Editing a minibinder against Cmr5

The target is the bacterial CRISPR type III-B/RAMP module-associated protein Cmr5.

Target sequence: MRTLEQERAEFAWQKVQRQSDEYRNLVKSLPAMIMTNGLMQTLAFLQGKGKDHHRDLVNHIVEWLSKREMVEKGSDFKRVMEKLYGSSFQEYQRATEEVLAILRWLRQLVDATIGKS

Starting binder sequence: QNKFLKRLQLNAVERHAKKGDKSFVKAYEPLDSESAKLFAKALKAYQSGKGSRKELRKAAEKFYDDL

In silico complex, binder last:
């Protein structure tokens, strides 16, 4: 049985493989955006931008929340927003903390796989 | 639609900057893109009274546009 930190690290390592410089800049910025605007507005921003790196990061976040049983497996953007909308303060806060936790790993590992040219 | 969200984002940036929230500023300090560095500089200038609201919002807008 692995610790939650080991699971976060493994997930993040797999997700940062073959990602663009745009993904790196985005994922490094996302914790600050969540602090400024909250989780729901940040997810709406990513969905509205809609480029490959935005879609990838939304998918990574949603998949992780699903593994943490905070959204249903296979949830699309609409379902995730409805779940967050209907959450208690404590549930919403836990989801936000979990997103920040996985983003810490994604941020740190993204430089290990995307070399400078 | 993006214009409404952008307006909310810039208003939130200004609101946090006016409060002098140190953790808000620190969240942007490690970012290394050119627009992020300019935004962080504009944020510090605004909080120290050496930069304008207009300059802060312009730098923030560019940062969000580049993401």

Nothing here rests on measurement; structures and outcomes alike are predictions.

1. Does F24I bring about stronger binding than that of the starting design? Yes, stronger binding is predicted. In the binder's second helix, F24 rests against target T36, whereas the smaller isoleucine only grazes target M35. That lighter contact does not by itself explain the gain. The edit is kept, and this design becomes the parent, the best so far, on which further edits are made.

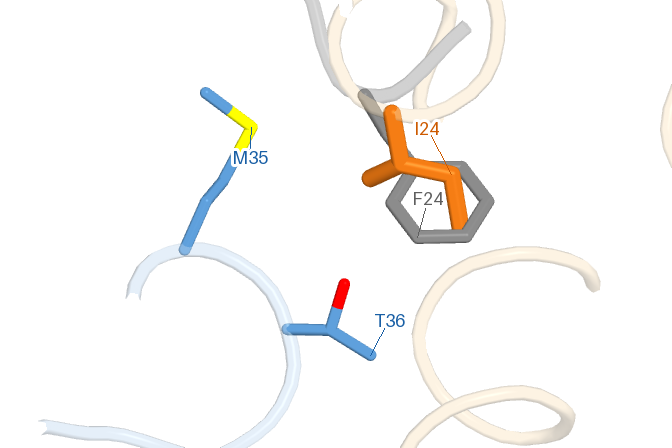
F24I beside target M35 and T36, with the old side chain gray, the new one orange and the target's residues blue. These views use one predicted model apiece and draw its polar contacts as dashes; some don't hold up in repeat predictions, and the text doesn't count them.

2. Does V13F/I24L/D65G help or hurt? It hurts predicted binding badly, and the parent stays. Binder F13 meets target T36 as valine did, L24 trades target M35 for T36, and G65 keeps the backbone hydrogen bond to target K49. However, binder H16 loses its hold on T36, and binder Q9 leaves target N37. Crowding around T36, or a flexible glycine in the fourth helix, could be responsible.

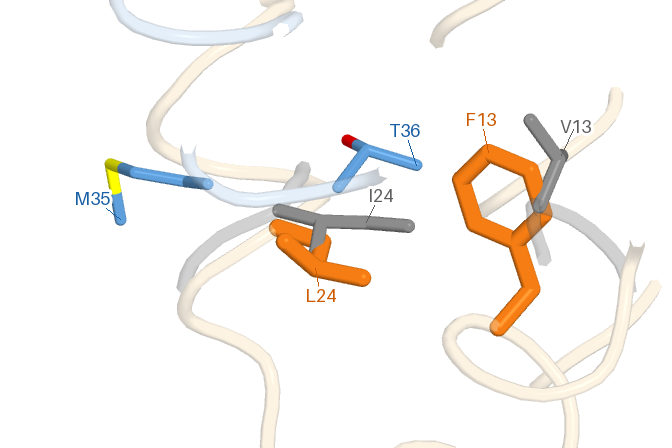
I24L and V13F with target M35 and T36.

3. Does L31Y strengthen binding to the target? No, binding is expected to be far weaker, and the edit is dropped. L31 sits in a binder loop and lies against target K28 and S29. The tyrosine variant cannot be placed reliably on the target, so its contacts are unknown. Perhaps a long, rigid ring does not fit where leucine does.

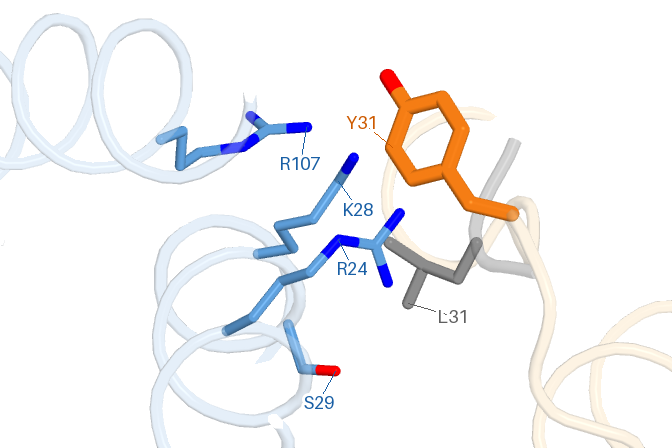
L31Y laid onto the parent's pose, with target R24, K28, S29 and R107.

4. Is L5W/Q9R/H16L something I'd regret ordering? Probably, since predicted binding gets worse. All three edits lie in the binder's first helix. W5 keeps target Q41 and A44 but exchanges F45 for M81. R9 keeps target N37, adding F45 and a backbone hydrogen bond to Q41. L16 still touches target T36 but cannot make histidine's hydrogen bond to its backbone, and binder F63 loses target S29. The losses may outweigh the additions, and none of the edits is kept.

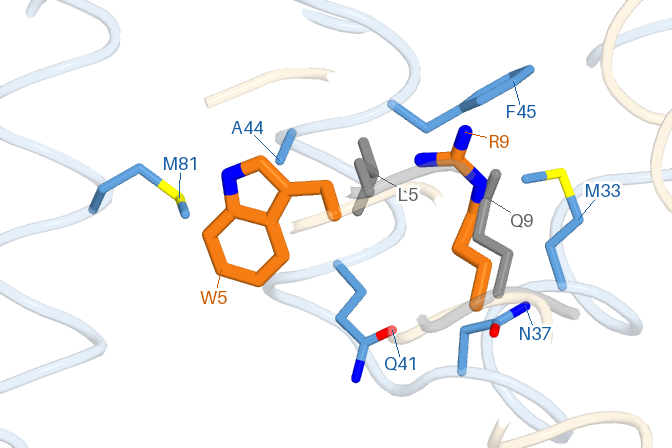
L5W and Q9R with target M33, N37, Q41, A44, F45 and M81.

5. Could you say whether D32F is a favorable edit for binding? It is predicted to be very unfavorable, so aspartate stays. In this parent, D32 in the binder's loop has no steady target contact. Phenylalanine only brushes target R24 and K28, while binder V13 loses target T36. A negative charge plausibly suits these positive neighbors better than an oily ring does, even without a lasting salt bridge.

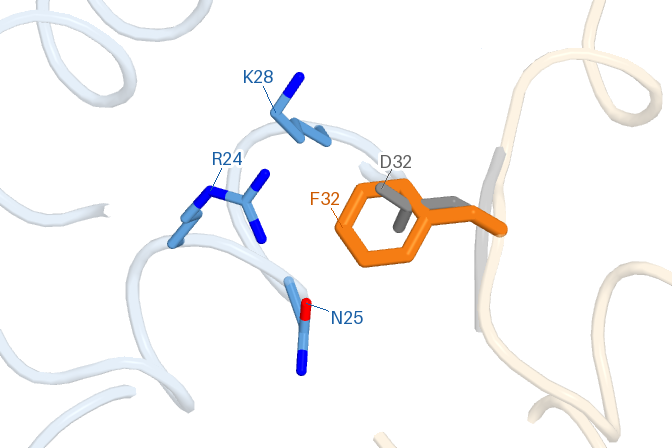
D32F with target R24, N25 and K28.

6. Is F39L harmful or helpful? Helpful, according to the prediction, and it joins F24I in the parent. Neither residue at this position in the binder's third helix makes steady contact with the target. Elsewhere, binder D32 gains a salt bridge with target K28, and binder F63 gains contact with target M33. The smaller side chain may let the helices settle differently, improving the interface indirectly.

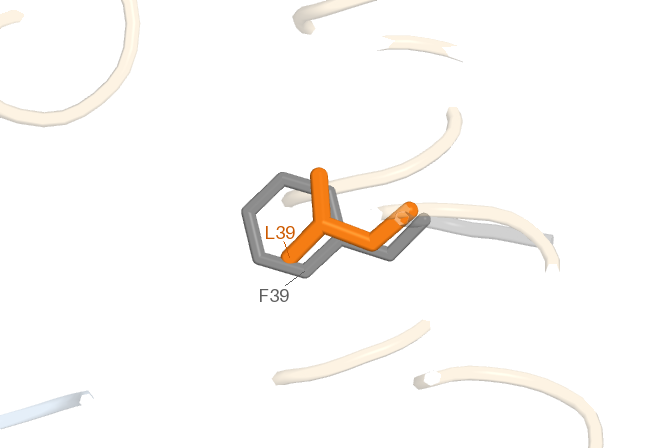
F39L, with no target residue close enough to be drawn.

7. Does Q9I/S23L/L67V bring about stronger binding than the parent's? No, predicted binding roughly matches that of the parent, which stays. Binder I9 keeps target N37 and adds F45, while L23, like serine, only skims target M35. At the binder's end, V67 loses target S29 but retains L26, M33, F45 and the backbone hydrogen bonds to H53 and H54. Binder Y28 loses its hydrogen bond to the backbone of target A32. Gains and losses may cancel.

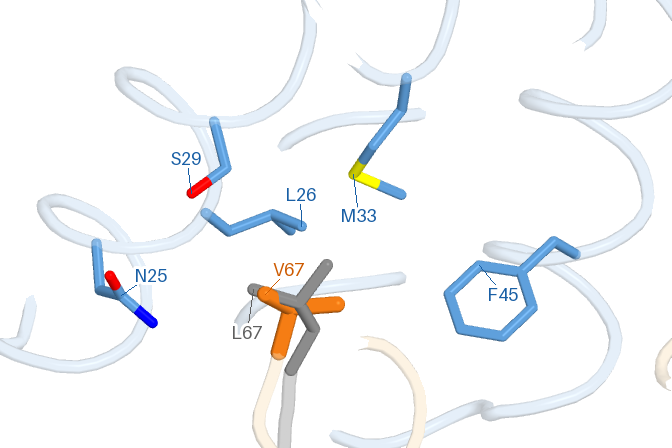
L67V with target N25, L26, S29, M33 and F45.

8. Does Q9F/Y64F/D66E help or hurt? It hurts modelled binding and is set aside. Binder F9 reaches target T36 as well as N37, and position 66 still has no steady contact. Binder F64 stays against target M33 and F45 but lacks the hydroxyl that bonded to N37. Other contacts shift too: binder H16 and I24 gain some, while L5, V13 and Y28 lose some. This trial alone cannot assign the blame.

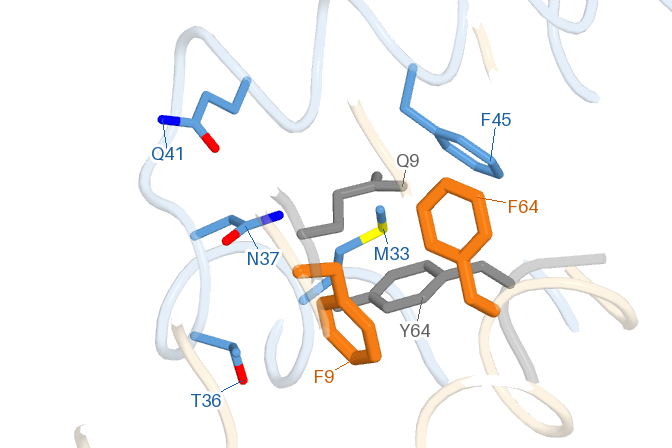
Y64F and Q9F with target M33, T36, N37, Q41 and F45.

9. Does Y64F on its own strengthen binding? No, computed binding gets weaker, so tyrosine remains. The ring, in the binder's fourth helix, still covers target M33 and F45, but the hydrogen bond to target N37 is gone. Binder Y28 also loses its bond to the backbone of target A32, and binder F63 leaves M33. Since only a hydroxyl is removed, its bond probably helps seat the surrounding interface.

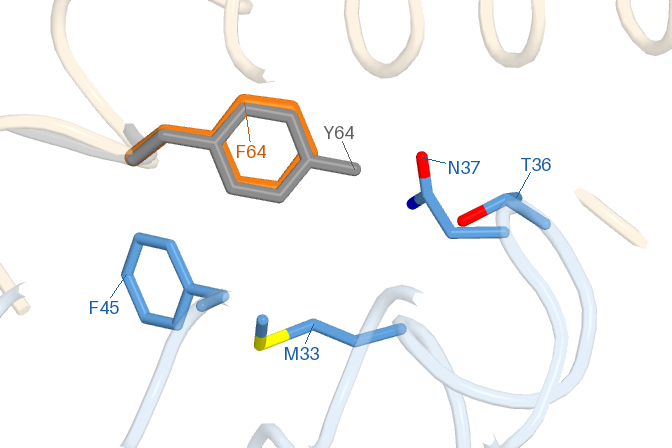
Y64F with target M33, T36, N37 and F45.

10. Would I regret ordering V13E/Y28L/Y64I? Probably, as predicted binding gets much worse, and the parent stands. In the parent, V13 touches target T36, Y28 hydrogen-bonds to target T36 and the backbone of A32, and Y64 bonds to target N37. The variant has no dependable bound arrangement. Removing both tyrosines while putting a charge in place of valine could be too much, though the effects cannot be separated.

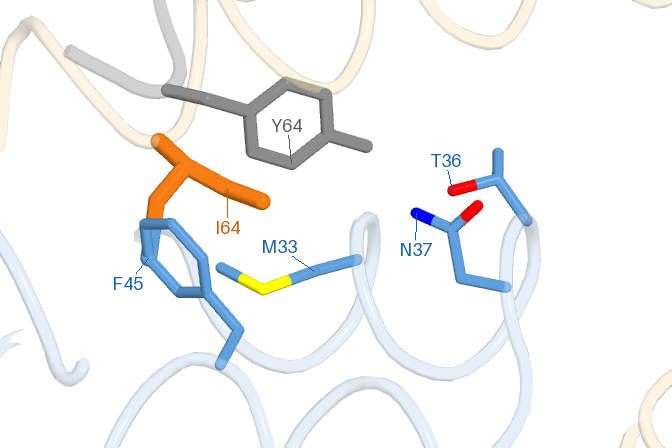
Y64I with target M33, T36, N37 and F45.

11. Is L10K a favorable edit for binding the target? No, the prediction is unfavorable, and leucine is retained. Neither side chain steadily touches the target from this spot in the binder's first helix. Yet binder L5 loses target Q41 and binder Q9 loses target N37, suggesting that a charge in place of leucine disturbs how this helix sits.

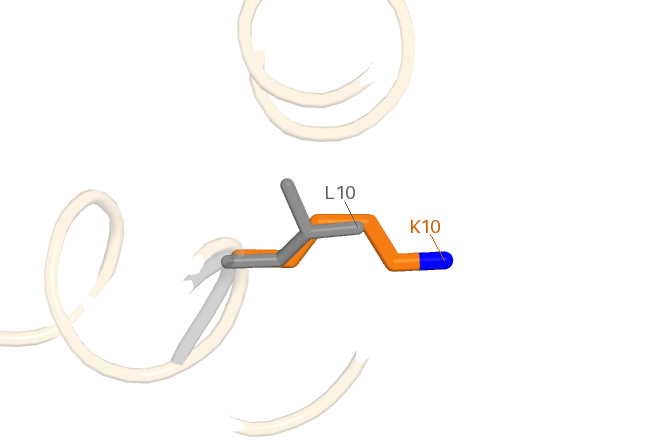
L10K, with no target residue near enough to be drawn.

12. Is D32N harmful or helpful? Very harmful, by the prediction, so it is discarded. In the current parent, D32 forms salt bridges with target R24 and K28. Asparagine is almost the same size but neutral, and it holds no steady target contact. Together with D32F, this points to negative charge as the useful property here.

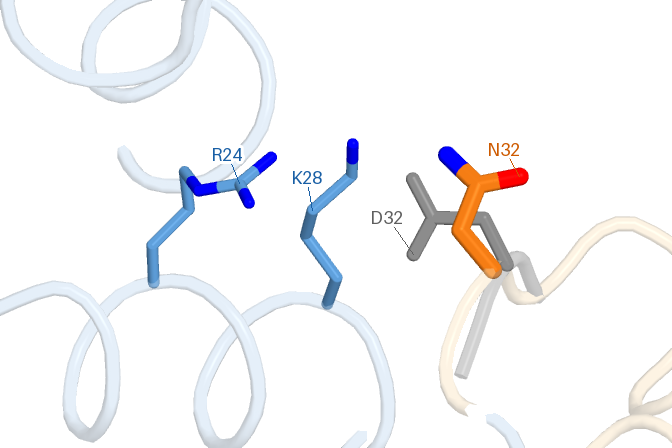
D32N with target R24 and K28.

13. Does A12L/D32I/F63M give stronger binding than the parent's? No, predicted binding weakens greatly, and the parent is unchanged. Binder A12 ordinarily sits against target T36, D32 pairs with target R24 and K28, and F63 leans on target S29 and M33. No trustworthy placement emerges for the variant. Losing the charge fits the other results at position 32, although extra bulk at 12 or losing the ring at 63 may contribute.

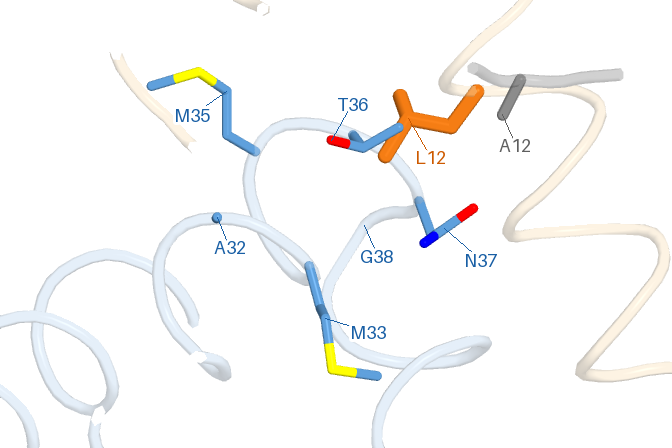
A12L laid onto the parent's pose, with target A32, M33, M35, T36, N37 and G38.

14. Does N11D help or hurt? Neither, as predicted binding stays about the same, and the edit is not carried forward. Both asparagine and aspartate lack a steady target partner at this position in the binder's first helix, so the added charge presumably has little to act on.

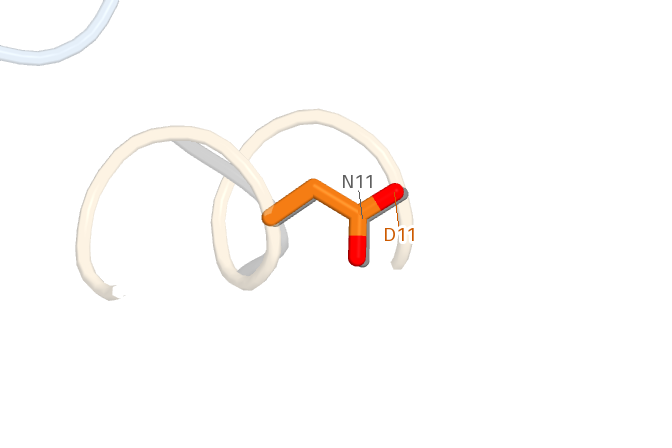
N11D, with no target residue within drawing range.

15. Does Y64T strengthen the binder's hold on the target? No, that hold is predicted to be far weaker, and Y64 stays. Tyrosine lies on target M33 and F45 and bonds to N37, while the threonine variant cannot be positioned with confidence. Threonine has a hydroxyl but is probably too short for either job. The milder loss with Y64F suggests that the ring matters as well as the hydrogen bond.

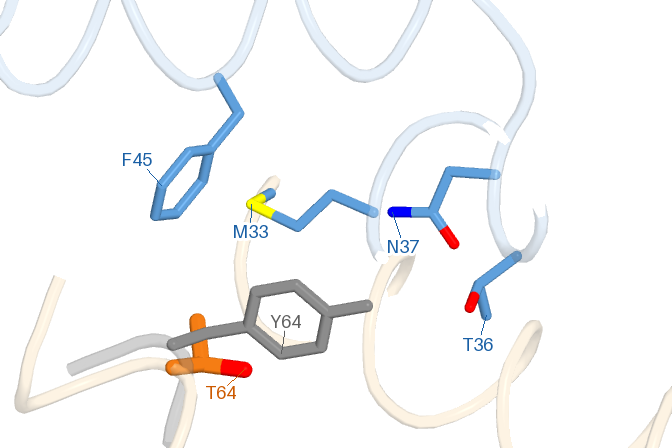
Y64T with target M33, T36, N37 and F45.

16. Is A27W an order I'd regret? Not really; expected binding is about unchanged, and the parent keeps alanine. From the binder's second helix, tryptophan contacts target A32 and M35 just as alanine does. Meanwhile binder V13 loses target T36 and binder F63 loses target M33. There seems to be room for a large ring, but no net reward.

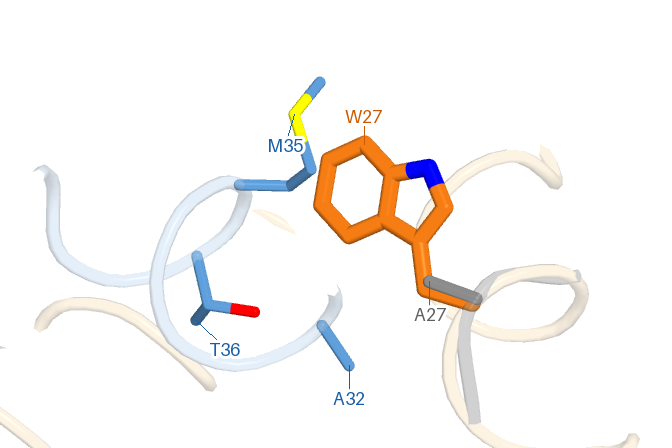
A27W with target A32, M35 and T36.

17. Could you say whether L8S/S23E/L67S favors binding? Yes, it is predicted to, and all three edits enter the parent. Binder L8 only grazes target N37 and Q41, whereas S8 hydrogen-bonds to Q41. Binder position 23 remains in faint contact with target M35. S67 gives up target L26, S29, M33 and the backbone bond to H53, keeping F45 and the backbone bond to H54. Binder L31 gains target K28. The new bond at S8 may drive the gain, but no variant isolates it.

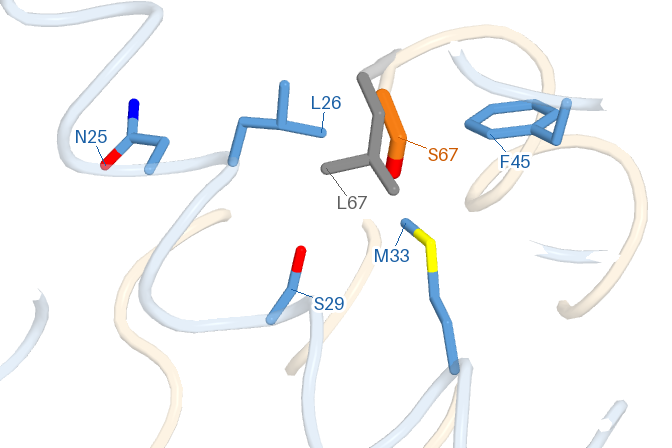
L67S with target N25, L26, S29, M33 and F45.

18. Is V13A harmful or helpful? Harmful, the prediction suggests, so valine stays. V13 in the binder's first helix rests on target T36, which alanine hardly reaches, and binder Q9 also loses target N37. Valine's branched side chain probably fills a space that helps steady the helix against the target.

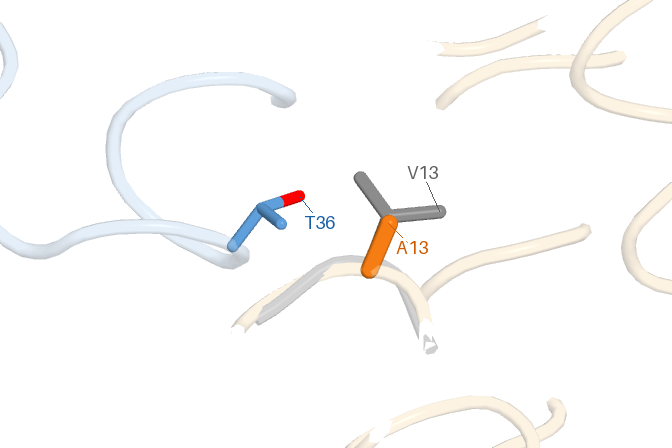
V13A with target T36.

The best design overall carries L8S/S23E/F24I/F39L/L67S. It is predicted to bind far better than the starting design, and its interface is modelled with confidence.

Final binder sequence: QNKFLKRSQLNAVERHAKKGDKEIVKAYEPLDSESAKLLAKALKAYQSGKGSRKELRKAAEKFYDDS

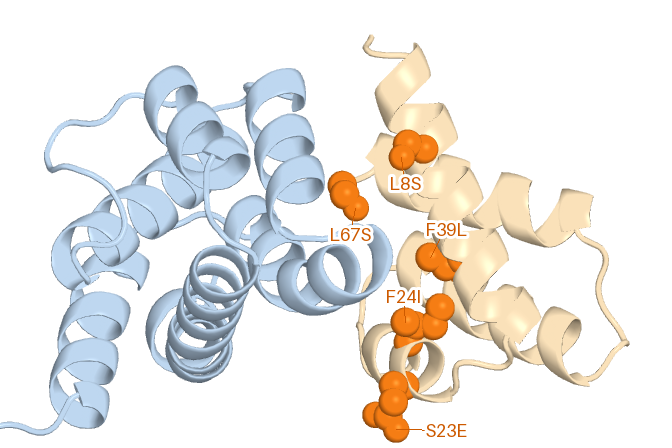
The whole final complex, with the target pale blue, the binder pale orange and the side chains that differ from the start as orange spheres.

What does this target want from a binder? The predictions favor close packing over target A32, M33, M35, T36 and F45, secured by hydrogen bonds. The clearest case is tyrosine at binder position 64, with its ring on target M33 and F45 and its hydroxyl at N37. Binder A12, V13, H16 and Y28 surround target T36, the last two supplying hydrogen bonds, though only V13 is tested alone. Binder L5 and F63 add nonpolar contact, and S8 bonds to target Q41. In the binder's loop, the predictions favor leucine at 31 and a negative charge at 32, near target R24 and K28, even though the final model shows no steady salt bridge there.

They also favor isoleucine at binder position 24 and leucine at 39 over phenylalanine. They weigh against removing the hydroxyl or ring of Y64, neutralizing D32, putting tyrosine at 31 or trimming V13 to alanine. Residues without steady target contacts deserve care too, since F39L improves predicted binding and L10K weakens it.